# Substitutions in a minibinder against caffeoyl-CoA O-methyltransferase

The target was caffeoyl-CoA O-methyltransferase from Mesangiospermae.

Target sequence: MQVSPDQAQLLAILVQIQGAQRCIEVGIFTGYSSLAVALVLPEQGCLVACERDEKSIEVAKRYYDRAGVSSKVDVRHGKAADTLHSMIHNGEGCSYDFAFIDADKKMYHEYFELLLRLVRVGGVIVVDNVLWHGRVADTLANDSTTVSIRSFNESLFKDKRVDISMVPIGDGMTICRKR

Starting binder sequence: MKMTREEARELLKDLYEVHADANGLNVKYSEEMIDMQIDIYLAHGYDDLDSLEAILEAEYPEMYKDYKEAN

Predicted starting complex, target first:
Amino acid sequence: MQVSPDQAQLLAILVQIQGAQRCIEVGIFTGYSSLAVALVLPEQGCLVACERDEKSIEVAKRYYDRAGVSSKVDVRHGKAADTLHSMIHNGEGCSYDFAFIDADKKMYHEYFELLLRLVRVGGVIVVDNVLWHGRVADTLANDSTTVSIRSFNESLFKDKRVDISMVPIGDGMTICRKR
Amino acid sequence: MKMTREEARELLKDLYEVHADANGLNVKYSEEMIDMQIDIYLAHGYDDLDSLEAILEAEYPEMYKDYKEAN
């Protein structure tokens, strides 16, 4: 499940009302979210976009250039977890304003833990696809993706490090604010 | 059956417009965001109607449902 136009609009609004300058996105795939965020970033803003698929990266870079936002988007080719670990190692902890997860559902726990180390107090992490076609509430849906998302949602509900709100837009988005 | 870029573009625009109408949304999107999405799908081999509709159903199940009910 990928970001819809109404979800992209919400992400852009969150970036704008928060005054976000430094953003992270895990996953580019269709490019909707990364372009929507980049377009509303201030001139000095930066979006670190983690993507492992070279074809998606090639297309995305052309569109960032055509939209005039290439100077604001830092595309990191490779496994997102490796990139996020490197950013922490390089002293970038607690320095990002906004992060968005839209990638491998089975990695949500790891991505969330790494991003929680990278965003500042009061920073925002948004997690996409948290309802997974309604399957997380279906006790008969036990495929590995559904189990992973259900486990992540349960863990996040109890996590005292964040304030959360699940918004039933698209396939569900959880907005997290770091305490 | 090979879909033209313009046919794919119109399909995707129609998908979003049907969804917006069905849900009373006034959502802005840019032509560049649509074009970017199409070029990523084409780069991954989704270049005929059946494969494009399959990926759209998988990625946007509610929007695709609205689109099919209108068509």
């Amino acid at each position: 499940m990928q970001v819809s136009p109404d979800q992209a609009q919400l992400l852009a609004i969150l970036v704008q009302i928060q005054g976000a300058q430094r953003c992270i996105e895990v996953g580019i795939f269709t490019g909707y979210s990364s372009l929507a965020v980049a377009l509303v970033l201030p001139e000095q803003g930066c979006l670190v976009a983690c993507e492992r698929d070279e074809k998606s990266i090639e297309v995305a870079k052309r569109y960032y250039d055509r939209a005039g936002v290439s100077s604001k988007v830092d595309v990191r080719h490779g496994k997102a977890a490796d990139t996020l670990h490197s950013m922490i190692h390089n002293g970038e902890g607690c320095s990002y304003d906004f992060a968005f997860i839209d990638a491998d559902k089975k990695m949500y726990h790891e991505y969330f833990e790494l991003l929680l180390r990278l965003v500042r107090v009061g920073g925002v992490i948004v997690v996409d696809n948290v309802l997974w076609h309604g399957r997380v509430a279906d006790t008969l849906a036990n495929d590995s993706t559904t189990v992973s998302i259900r486990s992540f949602n349960e863990s996040l509900f109890k996590d005292k490090r964040v304030d959360i709100s699940m918004v039933p837009i698209g396939d569900g988005m959880t907005i997290c604010r770091k305490r | 059956m090979k879909m033209t870029r313009e046919e794919a573009r119109e399909l995707l625009k129609d998908l979003y417009e049907v969804h917006a109408d069905a849900n009373g949304l006034n959502v802005k999107y840019s032509e560049e965001m649509i074009d970017m999405q199409i070029d990523i799908y084409l780069a991954h081999g989704y270049d005929d109607l059946d494969s494009l509709e399959a990926i759209l159903e998988a990625e946007y199940p509610e929007m695709y449902k609205d689109y099919k009910e209108a068509n």

All structures and outcomes described here were predicted by computation, and none was measured experimentally.

## Binder helices and the target's N-terminus

Round 1 combined Y16H and E59A and left predicted binding about the same. In binder helix 1, His16 kept the tyrosine's contacts with target Pro5 and Tyr32 and added a hydrogen bond to Tyr32. In helix 3, Ala59 gave up the glutamate's hydrogen bonds to the backbone of target Met1 and Gln2. The two effects may have cancelled, and the starting design remained the baseline.

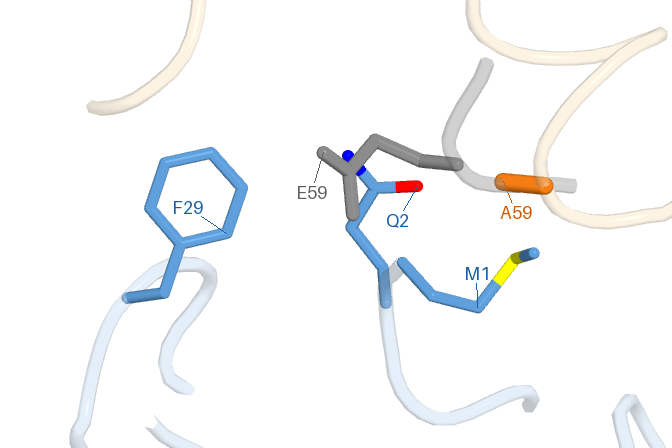
E59A, with the old side chain in gray, the new one in orange, and target Met1, Gln2 and Phe29 in blue. The close-ups each come from a single predicted structure, whose polar contacts are dashed; the text follows the consensus of the predictions, so the two can differ.

Round 2, M33E with M36R, was predicted to bind worse. In binder helix 2, Met33 had rested against target Tyr32, Leu35 and Ala36, and Met36 against target Gly31, Leu35, Ala60 and Tyr63. The variant could not be placed reliably, plausibly because this largely nonpolar surface offers little compensation for burying charges.

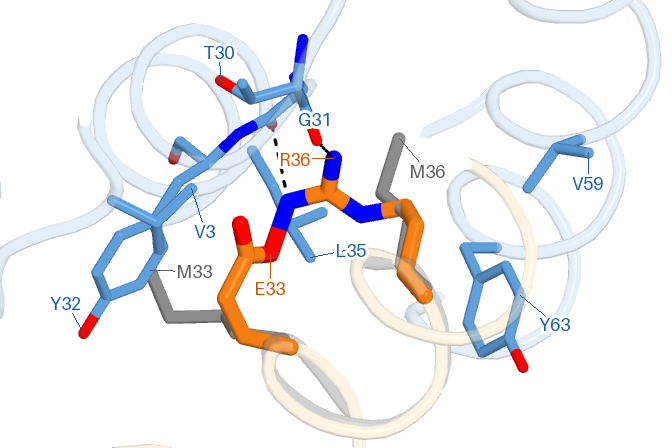
M36R and M33E near target Gly31, Tyr32, Leu35 and Tyr63.

In round 3, Q37Y made no appreciable predicted difference and was not kept. Binder Gln37 had touched target Thr30, whereas the tyrosine lay against Phe29. The binder shifted, gaining some contacts and losing others, with no evident net benefit from the aromatic pairing.

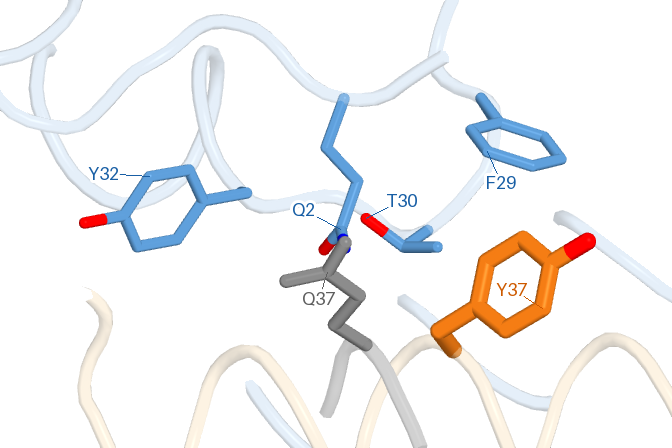
Q37Y beside target Gln2, Phe29, Thr30 and Tyr32.

Round 4 paired K28Q with E59D, and predicted binding stayed level with the baseline, which was retained. Binder loop position 28 lost its backbone hydrogen bond to target Gln9. The shorter Asp59 lost target Met1 but held Gln2 through a backbone-to-backbone bond. The salt bridge from binder Asp39 to target Arg62 also disappeared, suggesting that these polar links were dispensable here.

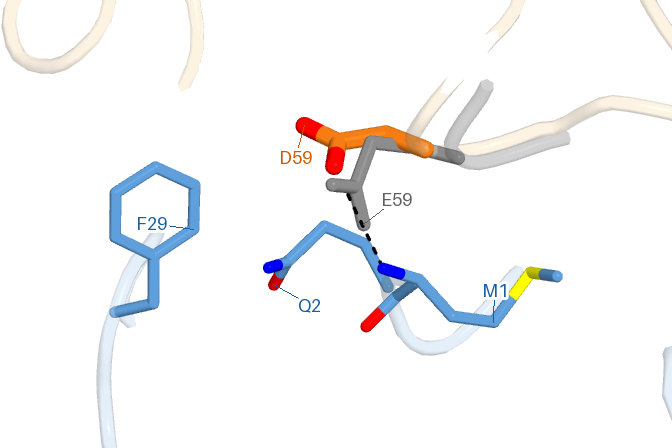
E59D beside target Met1, Gln2 and Phe29.

E59Q and M63Q, in round 5, brought a predicted loss. Binder Glu59 had bonded to the target's N-terminal backbone, while Met63 in helix 4 had only grazed target Ser4. The variant's placement was uncertain, so the cost of removing a charge could not be separated from that of replacing a nonpolar side chain.

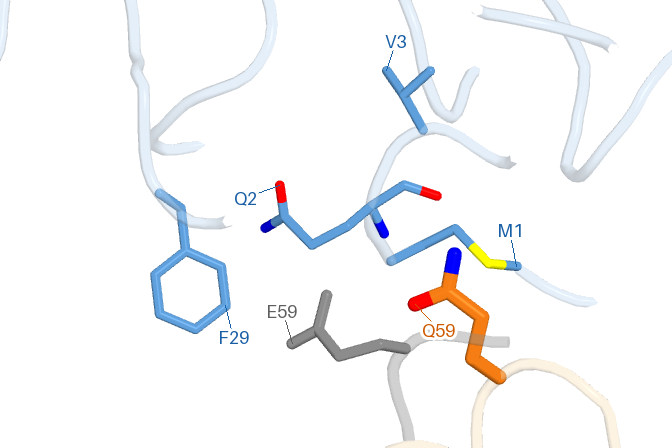
E59Q near target Met1, Gln2 and Val3, with the variant laid onto the earlier design's pose.

With M36E and A43S in round 6, the modelled interface deteriorated. Binder Met36 had occupied the patch around target Leu35 and Tyr63, and the backbone of binder Ala43 had bonded to target Lys55. No dependable arrangement emerged. Because serine can make the same backbone bond, the carboxylate at position 36 seemed the likelier cause.

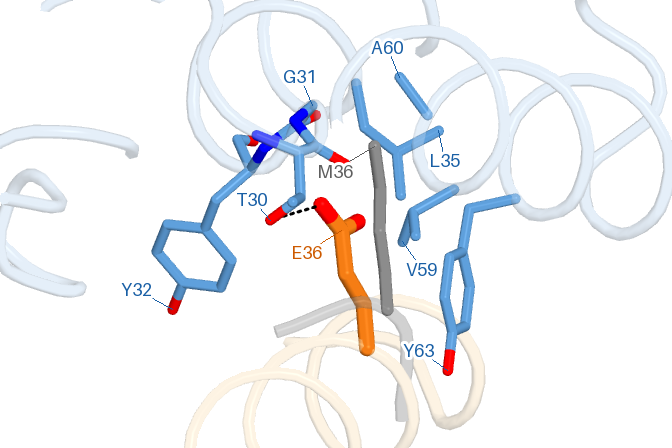
M36E among target Gly31, Leu35, Ala60 and Tyr63.

Round 7 combined M36E with H44D and was also predicted to bind worse. Binder His44 had hydrogen-bonded to target Asp53 and touched Lys55 and Ser56. An aspartate there might repel Asp53, although the complex was too uncertain to show this. Every variant with a charge at position 36 had fared worse, but each carried a second substitution.

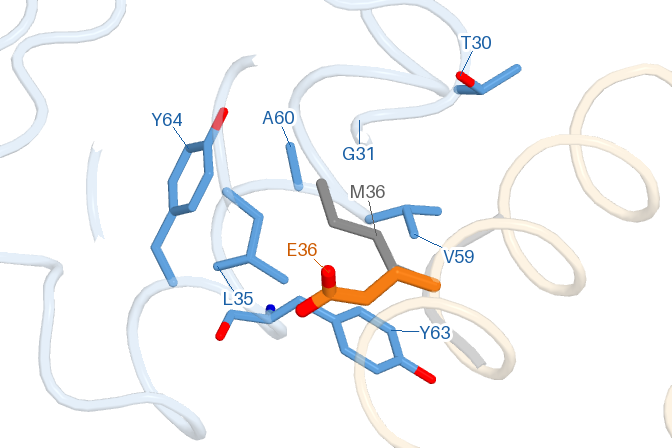
M36E near target Leu35, Ala60, Tyr63 and Tyr64, with the variant laid onto the earlier design's pose.

Round 8 introduced Y16F and D39Y, for a predicted loss. Binder Tyr16 had contacted target Pro5 and Tyr32, and Asp39 in helix 2 had formed a salt bridge with target Arg62 and a hydrogen bond with Tyr63. The new contacts could not be established. Phenylalanine preserves the ring at position 16, so exchanging a small acid for a bulky aromatic at 39 was probably more disruptive.

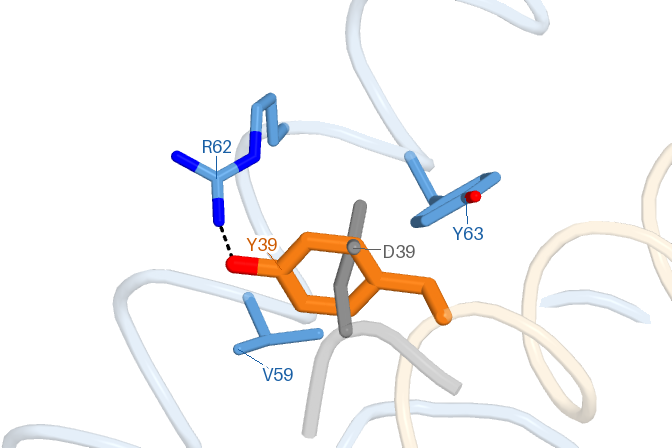
D39Y beside target Val59, Arg62 and Tyr63.

## The target surface from Phe29 to Tyr32

In round 9, I40V was predicted to bind better and became the baseline. The smaller side chain in binder helix 2 touched the same target residues, Phe29, Thr30 and Val59. The binder moved, bringing its Met33 to target Gln2 and Pro5 and its Met36 to Thr30, while some other contacts lapsed. The local contacts did not explain the gain, which may have come from this reseating.

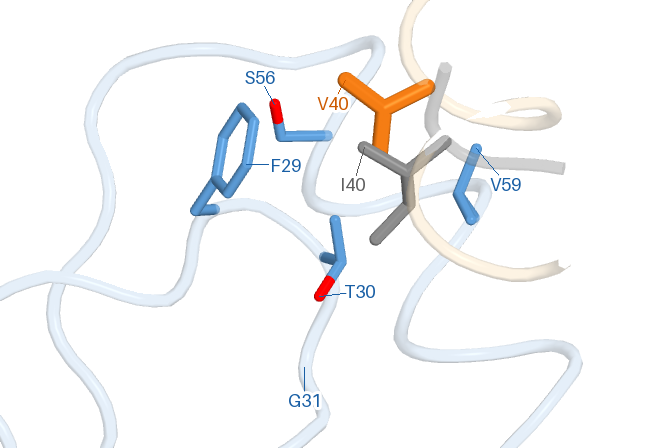
I40V among target Phe29, Thr30, Ser56 and Val59.

Round 10 added V27I and M33Q; the modelled interface improved, and both were carried forward. In the binder loop, Val27 had only skimmed target Asp6, whereas the longer Ile27 met Pro5, Asp6 and Gln9. Binder Gln33 relinquished the methionine's contacts with target Gln2 and Pro5, but lay against Tyr32 and Leu35 and bonded to the Tyr32 backbone. The pose shifted again, and binder His19 gained a hydrogen bond to target Asp6. Neither substitution could be credited alone.

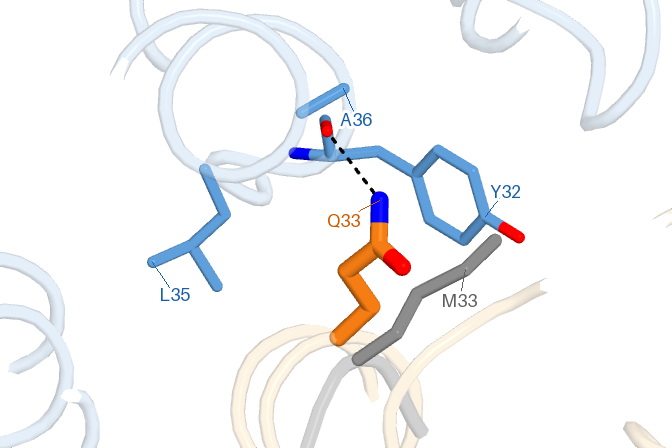
M33Q beside target Tyr32, Leu35 and Ala36, with the old binder laid onto the new pose.

V40Q and D66E gave a predicted gain in round 11 and entered the baseline. Binder Gln40 preserved the valine's contacts and added hydrogen bonds to the backbone of target Phe29 and Ser56, a bridge suited to an amide that can both donate and accept. Binder position 66 had no consistent target contact before or after, making Gln40 the likelier contributor, though it was not tested alone.

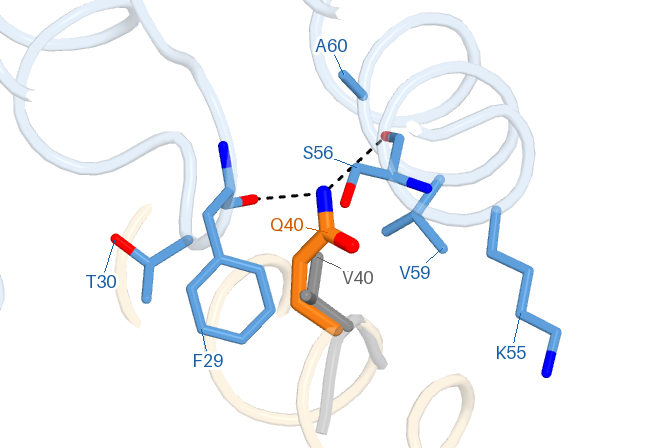
V40Q among target Phe29, Thr30, Ser56 and Val59.

## The binder loop leading into helix 2

Round 12, L25F with N26L, produced a large predicted loss. Binder Leu25 had sat against target Asp6, which the phenylalanine scarcely reached. Leu26 lost the asparagine's backbone hydrogen bond to target Gln9, and binder Lys28 lost its own bond to that residue. The new side chains may have altered the loop shape that presented these backbone groups.

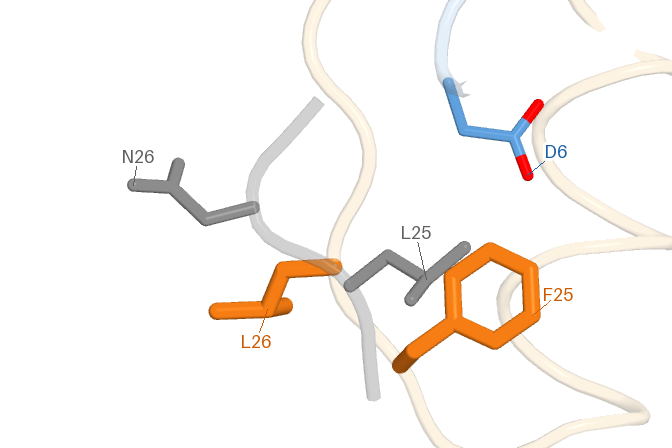
L25F and N26L near target Asp6.

In round 13, N26Y and D35E were predicted to weaken binding. Binder Tyr26 likewise lacked the bond to target Gln9, and neighboring Leu25 lost target Asp6. In helix 2, Glu35 exchanged the aspartate's packing against target Tyr63 for a backbone hydrogen bond. Both replacements of Asn26 thus coincided with a disturbed loop, consistent with a structural role for asparagine.

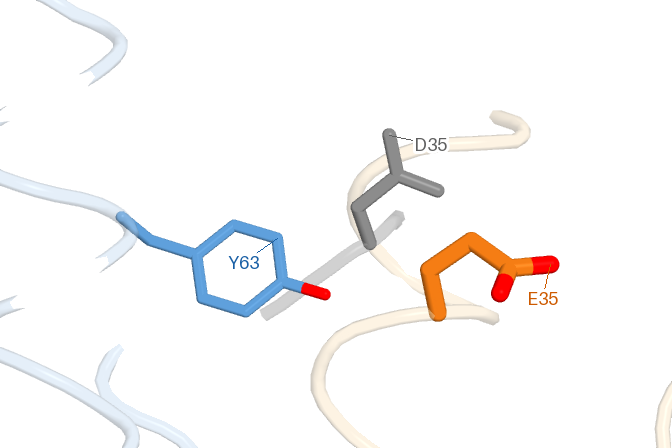
D35E beside target Tyr63.

## The target's Tyr63 helix and Gln2 region

Round 14 combined E32R and E59Q, and the modelled interface deteriorated sharply. In binder helix 2, Glu32 had contacted target Tyr63, Arg66 and Ala67, whereas arginine met Leu35 and Tyr63, perhaps repelled by Arg66. Binder Gln59 no longer held the target's N-terminus, and the binder shifted, separating its Tyr16 from target Pro5 and Tyr32.

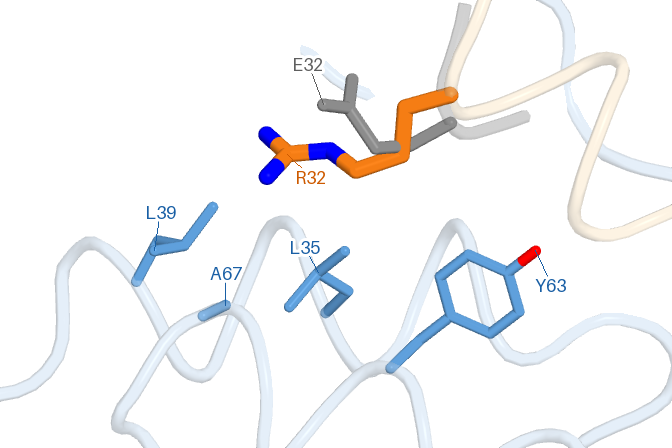
E32R near target Leu35, Leu39, Tyr63 and Ala67, with the old binder laid onto the new pose.

E59L alone, in round 15, was predicted to bind worse. Binder Leu59 still touched target Gln2, but its side chain could not reproduce the glutamate's hydrogen bonds to the Met1 and Gln2 backbone. These bonds probably helped this baseline, although the earlier tolerance of alanine alongside Y16H suggested that their value depended on context.

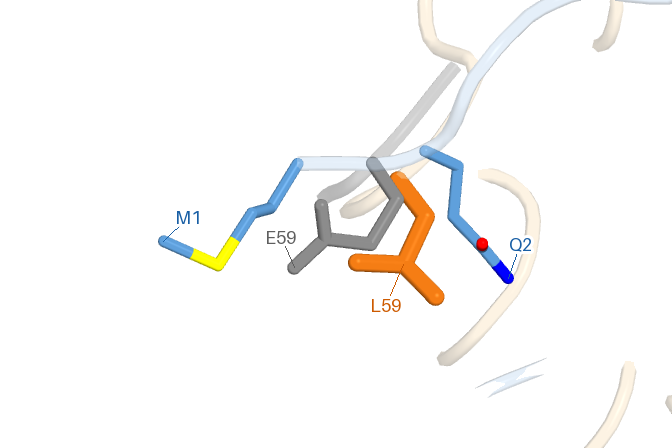
E59L beside target Met1 and Gln2.

Round 16 introduced E32F and D39F, and predicted binding was far worse. Binder Glu32 had lain beside target Arg66, and binder Asp39 had hydrogen-bonded to target Tyr63. No trustworthy placement was found, possibly because two bulky rings were a poor match for this arginine-bearing helix.

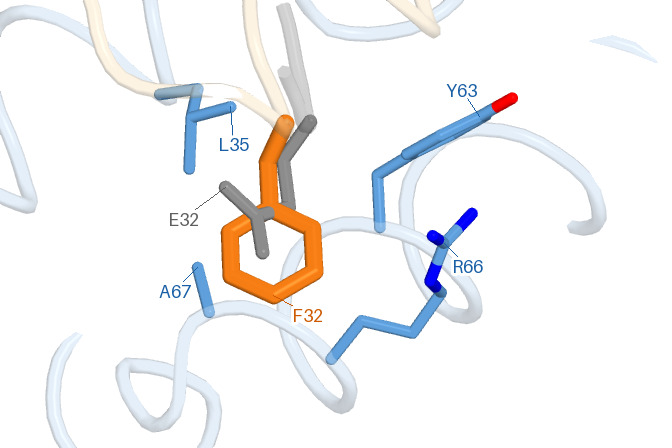
E32F near target Leu35, Tyr63, Arg66 and Ala67.

In round 17, R5M and Y60H yielded a predicted gain and were kept. Position 5 in binder helix 1 only brushed target Tyr63 with either residue. In the loop after helix 3, His60 retained the tyrosine's hydrogen bond to target Gln2, bonded to the backbone of Gln2 instead of Val3, and contacted Ser4. Binder Tyr16 also gained a bond to Gln2. These contacts pointed to His60, without excluding a contribution from Met5.

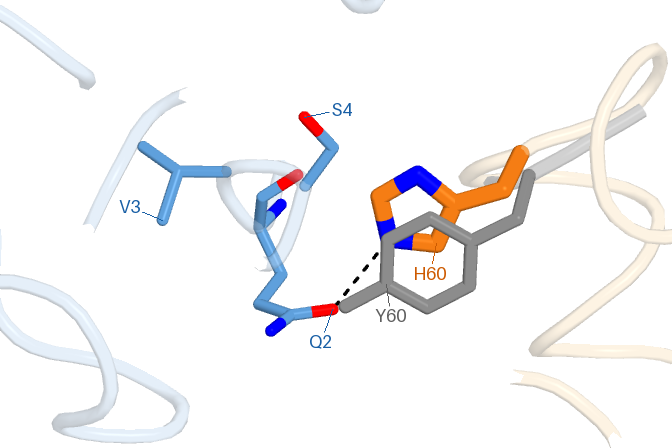
Y60H beside target Gln2, Val3 and Ser4.

## The whole interface

The round 17 design was the best overall and was predicted to bind far better than the start, with a confidently modelled interface. It carried R5M, V27I, M33Q, I40Q (by way of valine), Y60H and D66E.

Final binder sequence: MKMTMEEARELLKDLYEVHADANGLNIKYSEEQIDMQIDQYLAHGYDDLDSLEAILEAEHPEMYKEYKEAN

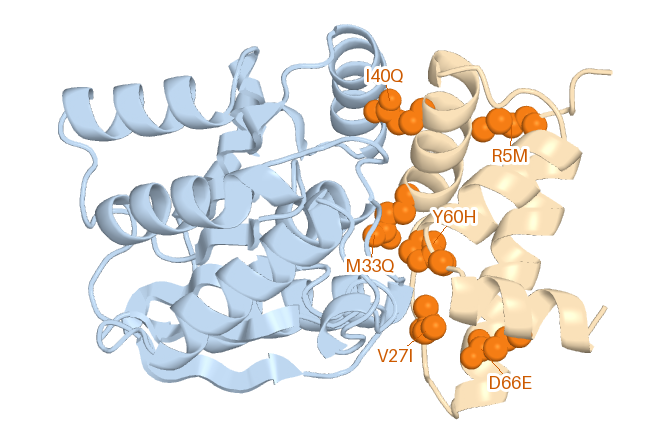
The final complex, with the target in pale blue, the binder in pale orange, and side chains that differ from the start as orange spheres.

The predictions favored an interface centered on binder helix 2. There, nonpolar Met36 filled the patch around target Leu35, Ala60 and Tyr63, flanked by neutral amides at 33 and 40 that combined packing with hydrogen bonds to the target backbone. Binder acids at 32, 35 and 39 faced target Arg62, Tyr63 and Arg66, while binder His44 bonded to target Asp53 and Ser56.

Along the target's N-terminal stretch, from Met1 to Gln9, the favored binder had an aromatic residue at 16, a loop containing Leu25, Asn26 and Ile27, and hydrogen-bonding side chains in Glu59 and His60. The predictions disfavored charge at 36, an acid at 33 or 44, aromatics at 32 or 39, arginine at 32, bulkier residues at 25 and 26, and leucine or glutamine at 59. Of these cautions, only leucine at 59 rested on a substitution tested alone.